# Side-chain replacements in a minibinder against a LysR substrate-binding domain

The target was a LysR substrate-binding domain-containing protein from Alphaproteobacteria, and the binder was an 81-residue miniprotein.

Target sequence: MKRREADIAIRNFRPTEPDLIAKKVGDGEARLYATTGYIEQLGIPRVPYDLRGAAFVGLDRGNGLLNALNAMGFNLTVKNFPVSTENHLVMWDMVRQGLGIGVVDDRIGEAEPLVQQVLPEMEPMVFPIWLVAHRELNSSRRIRMVFDLLAKELAKALAQNLT

Starting binder: MSEEELLKFKLSITDENGQSFEVIEVLRSKKIDDDTTLFWIRLRSPSGSEFTAIGAVLGDDVIVLNELLGGSAPKKIKLKS

A model of the two together, with the target as the first chain:
Amino acid sequence: MKRREADIAIRNFRPTEPDLIAKKVGDGEARLYATTGYIEQLGIPRVPYDLRGAAFVGLDRGNGLLNALNAMGFNLTVKNFPVSTENHLVMWDMVRQGLGIGVVDDRIGEAEPLVQQVLPEMEPMVFPIWLVAHRELNSSRRIRMVFDLLAKELAKALAQNLT
Amino acid sequence: MSEEELLKFKLSITDENGQSFEVIEVLRSKKIDDDTTLFWIRLRSPSGSEFTAIGAVLGDDVIVLNELLGGSAPKKIKLKS
Repeated sequence: MKRREADIAIRNFRPTEPDLIAKKVGDGEARLYATTGYIEQLGIPRVPYDLRGAAFVGLDRGNGLLNALNAMGFNLTVKNFPVSTENHLVMWDMVRQGLGIGVVDDRIGEAEPLVQQVLPEMEPMVFPIWLVAHRELNSSRRIRMVFDLLAKELAKALAQNLT
Repeated sequence: MSEEELLKFKLSITDENGQSFEVIEVLRSKKIDDDTTLFWIRLRSPSGSEFTAIGAVLGDDVIVLNELLGGSAPKKIKLKS
């Protein structure tokens, strides 16, 4: 019910809600980032096991990030996710304040002077990037045209930035 | 809307928390028709994070998307001068 307005948003996962329309615009490569001070609190981790006591800032309502990290051998539990948000800007602000480890596109993390990579020898996580809006978008031709144009331009920008 | 007009604005990106973002640079713009202009801008959050965003002016409405981080789309807003 909360998405009845003509909201257009980006998601880092394939949306499953039946009331959304969606277009995939590309992929990103994400890495783990935390403030220098937080990394020092952890004892300067070198392997995934060293993160067993670390806090991660979650990015969705489910266990998607937990499951993705565990597929890479992190062996985490829900206790490692004391806070979670669907708002990427809020998640990033929490990470920048030293509240835990965040997983973000490397172009964002590498541009931020307050953070460093956690486990920098680890292979990046590939995340899909989707543009989404409510199906009520079909009631406005202008908003649908803008959605399609934004999706096209985002796909183009992501392709240029990845090369 | 011109790049000069965009730089005179404080865009209000309304998410669930009502945060307001500053436009610090217009990277480019592309007029599509009389009522529609796409733009690429750099934004600064209240906490000082800087982002590149793409958006559209659609008549009196503005839509802004964080190109790389994702996030909530802004609600429809009128540009303030």

The site on the target included a helical stretch from R142 to L158, a strand bearing I8 and I10, and a helical patch containing H88, L89, W92, D93 and R96, with R107 and I108 also taking part. The binder met it with strands and loops.

All structures were predicted, and every change in binding was computed from them rather than measured. Each design was made from, and compared with, the best one so far, called the reference.

## S47E

S47E weakened the modelled interaction and was dropped. The binder's loop serine had hydrogen-bonded to target D93 and, through the backbone, to R96. Glutamate lost these bonds and placed a negative charge against D93, so repulsion probably contributed.

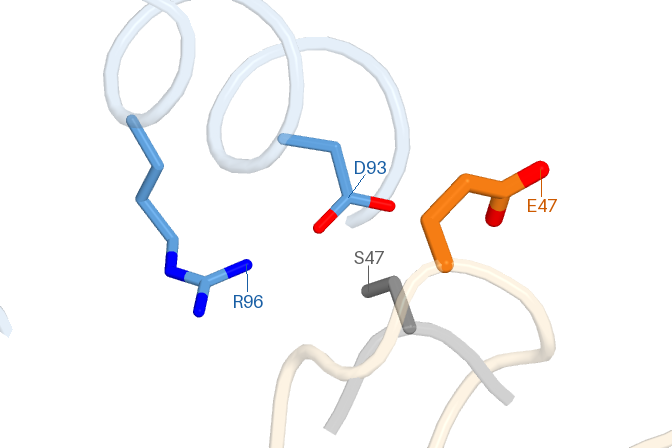
S47E beside target D93 and R96, with the old side chain gray, the new one orange and target residues blue. Each close-up shows one of several predicted models, with close polar atoms joined by dashes; the text counts only contacts that most of the models share.

## L69Q + P74M

With L69Q + P74M, the modelled interaction stayed about the same, and the reference was retained. Binder loop residue L69 had packed against target H88, V104 and I108. Glutamine kept the H88 packing and hydrogen-bonded to the backbone of target V103, perhaps offsetting the lost nonpolar contact. Binder position 74 only grazed the target as either residue.

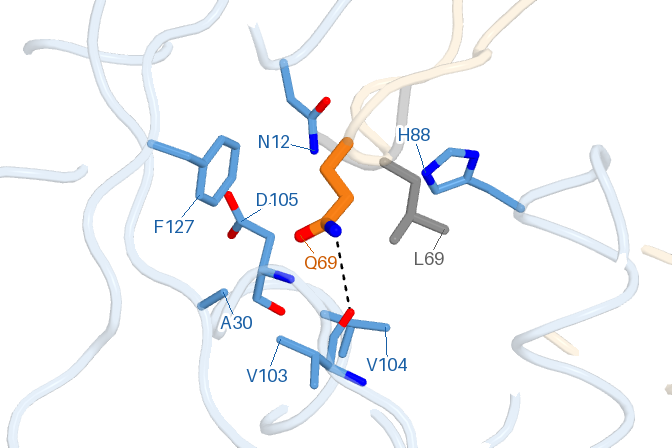
L69Q among target residues including H88, V103 and V104.

## W40I + K75H

The modelled interaction was weaker after W40I + K75H, and neither was kept. The binder's strand tryptophan had lain against target E153, whereas the smaller isoleucine only brushed A157. Binder position 75 lost a faint contact with target D7. Packing on target M145, L150 and R142 also receded, despite a new salt bridge from binder D35 to R142. Losing the broad ring was a plausible cause, but was not tested alone.

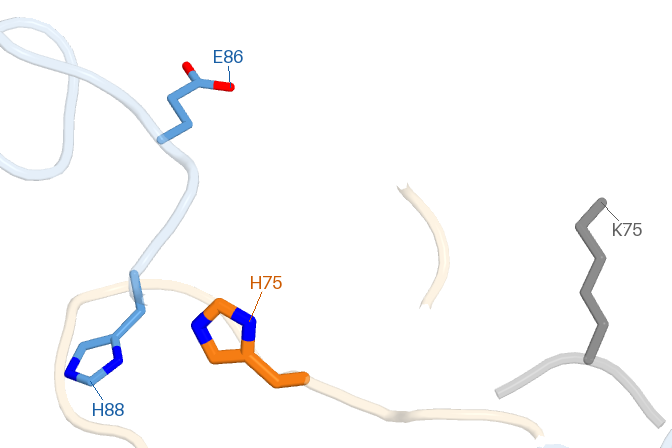
K75H with target E86 and H88, the old binder overlaid on the new pose.

## K76R

K76R left the modelled interaction essentially unchanged and was not adopted. The binder's strand lysine had no stable target contact, and arginine only skimmed target D7, consistent with a peripheral position.

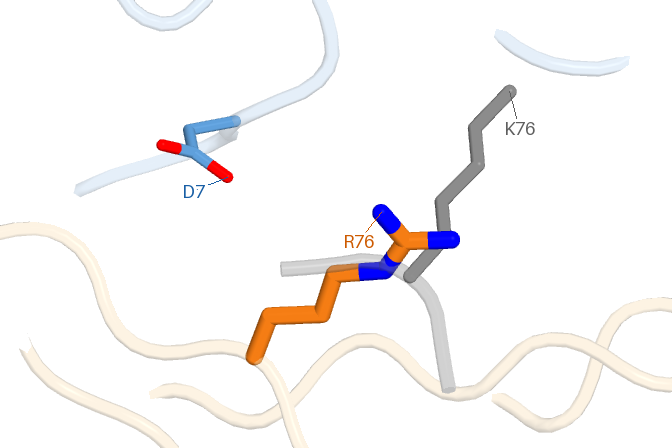
K76R near target D7, the old binder overlaid on the new pose.

## P74F

P74F strengthened the modelled interaction and became the reference. The binder's loop proline had grazed target D7, while phenylalanine lightly touched L89. Binder D15 also lost its hydrogen bond to target N87. These contacts did not explain the gain, although removing proline may have let the loop settle differently.

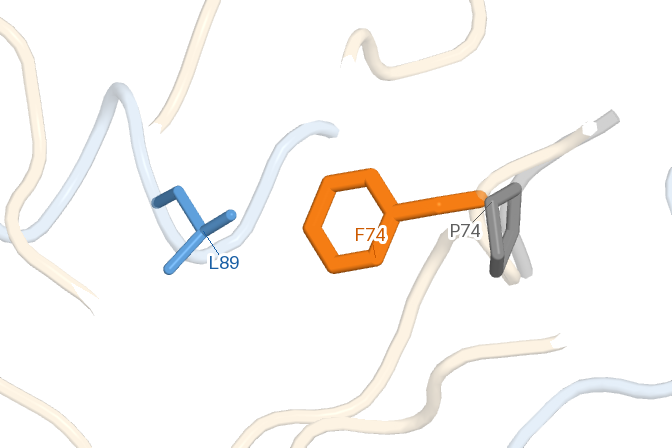
P74F near target L89.

## L65V + K76E

L65V + K76E produced a stronger modelled interaction, and both were carried forward. Binder strand position 65 went from packing on target I8, A9 and I10 to packing on I8 and L131. Binder position 76 made no lasting contact before or after. Elsewhere, binder E16 hydrogen-bonded to target N87 and binder A73 met target L89, while binder S49 stopped packing on target R96. The compact valine may have seated the strand better, but its effect could not be separated from the charge reversal.

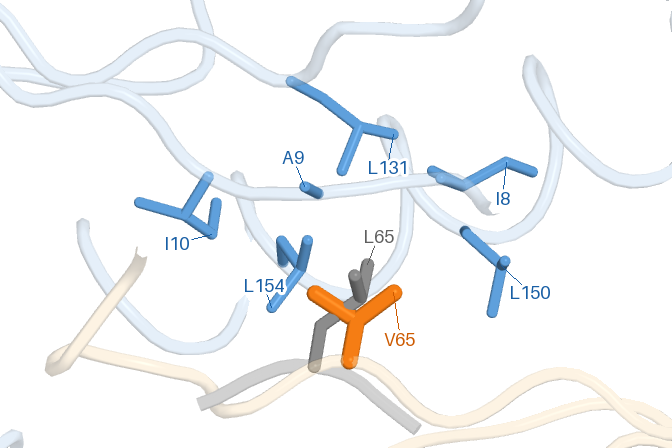
L65V with target residues including I8, A9, I10 and L131.

## L69N

L69N made the modelled interaction much weaker and was discarded. In this reference, the binder's leucine packed against target H88, L89 and I108. The polar asparagine no longer reached L89, and binder E16 lost its bond to target N87. Poorer coverage of a nonpolar patch probably mattered in this setting, despite a new salt bridge between binder K30 and target E153.

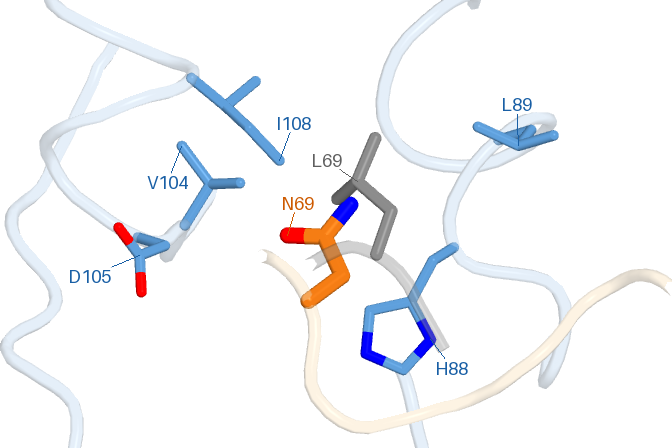
L69N among target residues including H88, L89 and I108.

## D61E + V65I

The modelled interaction weakened sharply with D61E + V65I, so the reference stood. Binder strand position 61, previously without a stable contact, formed a salt bridge with target R4. Isoleucine at binder position 65 kept target I8 but exchanged L131 for I10, and the bond from binder E16 to target N87 disappeared. The contacts did not clearly account for so large a loss.

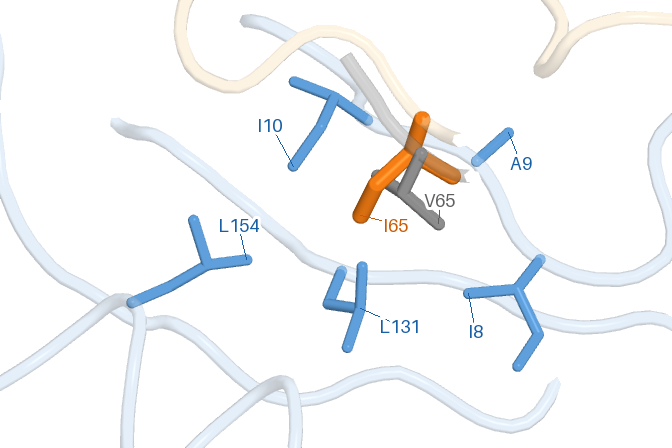
V65I with target residues including I8, I10 and L131.

## L38W + G55L

L38W + G55L greatly weakened the modelled interaction and was set aside. On the binder's strands, L38 had packed against target L149, and G55 had just touched L150. The new design could not be placed reliably on the target. Adding bulk at both positions may have crowded the helix or disturbed the binder's sheet.

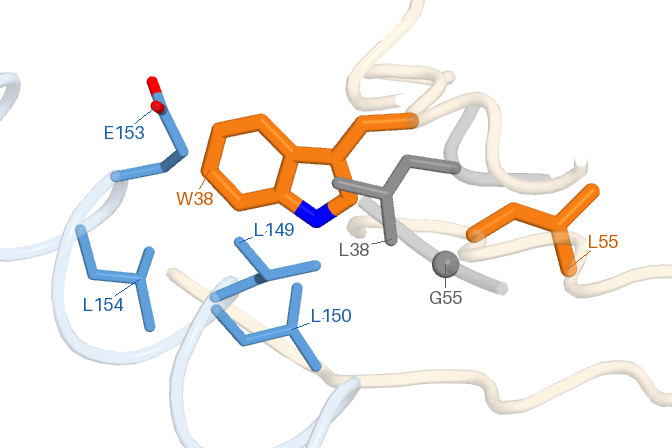
L38W + G55L with target L149, L150, E153 and L154.

## G70L

G70L gave a far weaker modelled interaction and was not retained. The binder's loop kept its backbone hydrogen bond to target H88, and leucine added packing on that residue. However, the pose shifted, and binder E16 and D35 lost their links to target N87 and R142. Binder K30 paired with target E153 but also approached the like-charged K156. In this background, the added side chain seemed to fit only by displacing the binder.

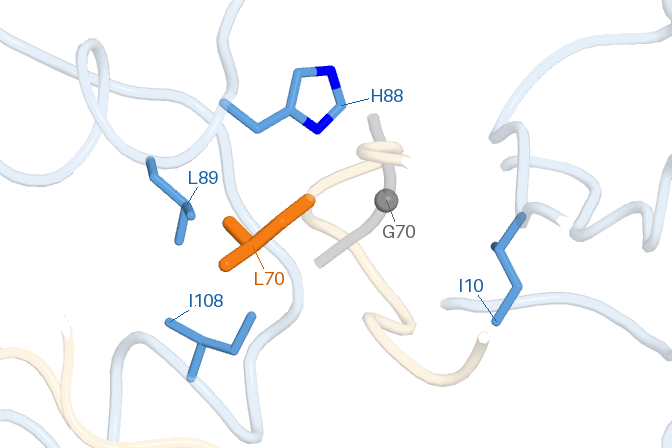
G70L among target I10, H88, L89 and I108.

## V65I + F74W

V65I + F74W weakened the modelled interaction, leaving the reference in place. Binder I65 again traded target L131 for I10, and tryptophan lost the faint contact that binder F74 had made with target E5. The binder moved, separating its E16 and A73 from target N87 and L89. Both designs containing I65 had lost ground, which hinted at a preference for valine, although each carried another replacement.

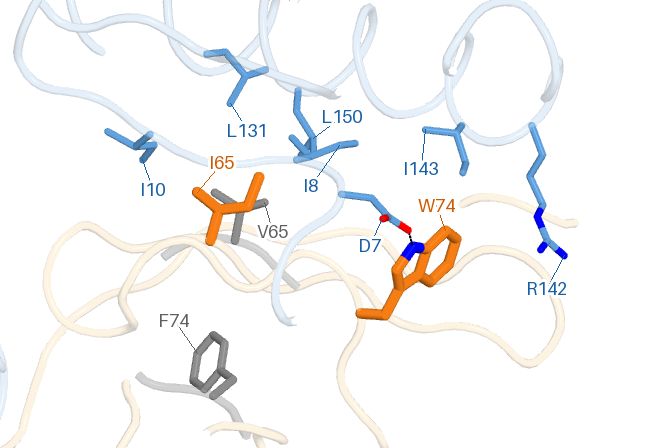
V65I + F74W with target residues including D7, I8, I10 and L131.

## S49I + G70L

S49I + G70L yielded a stronger modelled interaction and became the reference. Binder strand position 49 gave up hydrogen bonds to target D93 and R96 for packing on L89, W92 and R96, surfaces suited to a nonpolar side chain. Binder position 70 exchanged its backbone bond to target H88 for packing on I10, R11 and N12. Binder L58 and V65 gained contacts with target I143 and L154, respectively, while binder S47 lost its bond to target D93.

Because G70L alone had been strongly unfavorable, S49I appeared to be the deciding addition, possibly by supporting a pose with room for the leucine. S49I was not tested alone.

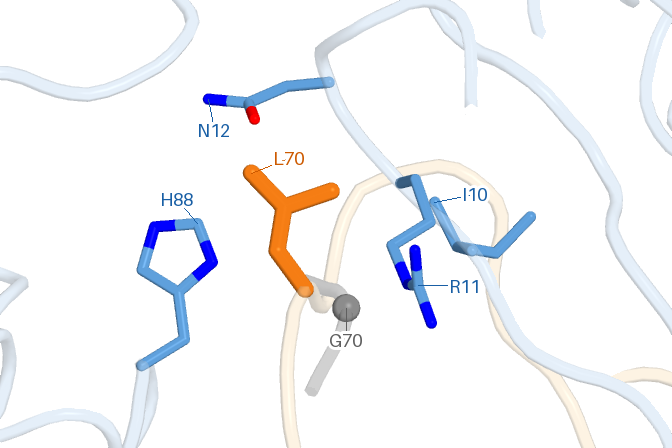
G70L with target I10, R11, N12 and H88.

## N66P + L68G

After N66P + L68G, the modelled interaction was weaker, and the pair was dropped. Binder loop position 66 grazed target I10 and L154 in both forms. Binder L68 had packed on target D105, R107 and I108, with a backbone bond to H88, whereas glycine made only glancing contacts. The pose shifted, pulling binder L38 and F51 off target L149 and L89. Losing the leucine probably removed an anchor, though proline may also have reshaped the loop.

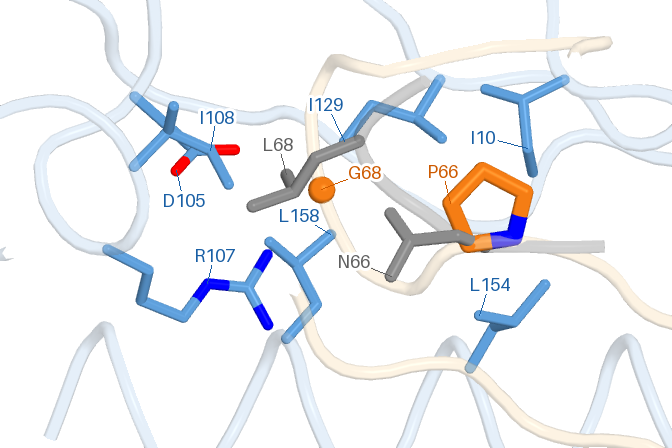
N66P + L68G with target residues including I10, D105, R107, I108 and L154.

## T36L + L69N

T36L + L69N made little difference to the modelled interaction, and the reference was kept. Leucine at binder strand position 36 extended its packing from target M145 to V146 as well. Binder N69 again left target L89, but now packed on I10 and H88 and hydrogen-bonded to H88. These gains may have balanced the losses, which included the backbone bond from binder L68 to target H88.

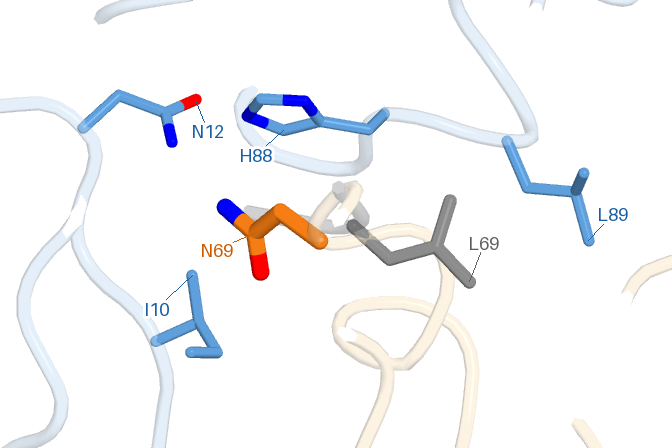
L69N among target I10, N12, H88 and L89.

## L38V + L69N

A much weaker modelled interaction followed L38V + L69N, and neither was adopted. The binder's shorter V38 still met target L149, but N69 left target L89 and only brushed D105 and R107. The pose moved, and binder I32 and L58 lost target M145 and I143. Asparagine formed no compensating hydrogen bond here, though valine may have shared in the loss.

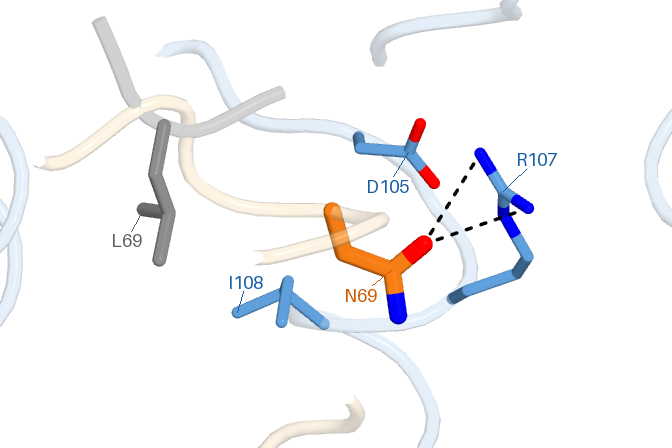
L69N with target D105, R107 and I108, the old binder overlaid on the new pose.

## The final design

The best design carried S49I + L65V + G70L + P74F + K76E. Its interface was confidently predicted, and its modelled interaction was far stronger than that of the starting binder.

Final binder: MSEEELLKFKLSITDENGQSFEVIEVLRSKKIDDDTTLFWIRLRSPSGIEFTAIGAVLGDDVIVVNELLLGSAFKEIKLKS

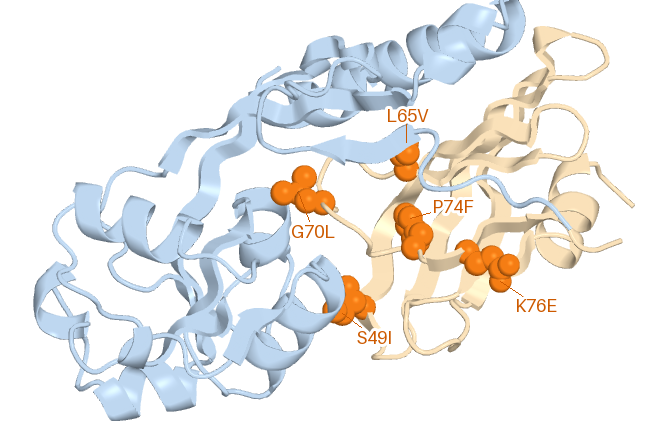
The final complex, with the target pale blue, the binder pale orange and side chains that differ from the start as orange spheres.

## What the predictions favored

The predictions favored broad, mostly nonpolar packing. Binder I32, T36, L38, W40, I54 and L58 covered the target helix from I143 to L154, while binder D35 paired with target R142. Binder I63 and the compact V65 met target I8. Around target L89 and W92, the favored design used isoleucine at binder position 49, supported by F21, F51 and L69 on L89.

In the binder's loop, the predictions favored leucine at 68 against target R107 and I108, and phenylalanine over proline at 74. Leucine at 70, against target I10, was favored only together with I49. Polar residues at 69 were tolerated only in paired designs where their new contacts included a hydrogen bond.

The predictions argued against an acidic residue at binder position 47, beside target D93. Less certainly, because these replacements came in pairs, they disfavored added bulk at 38 and 55, isoleucine at 65, and smaller side chains at 38, 40 or 68. A new salt bridge was no guarantee of a stronger modelled interaction.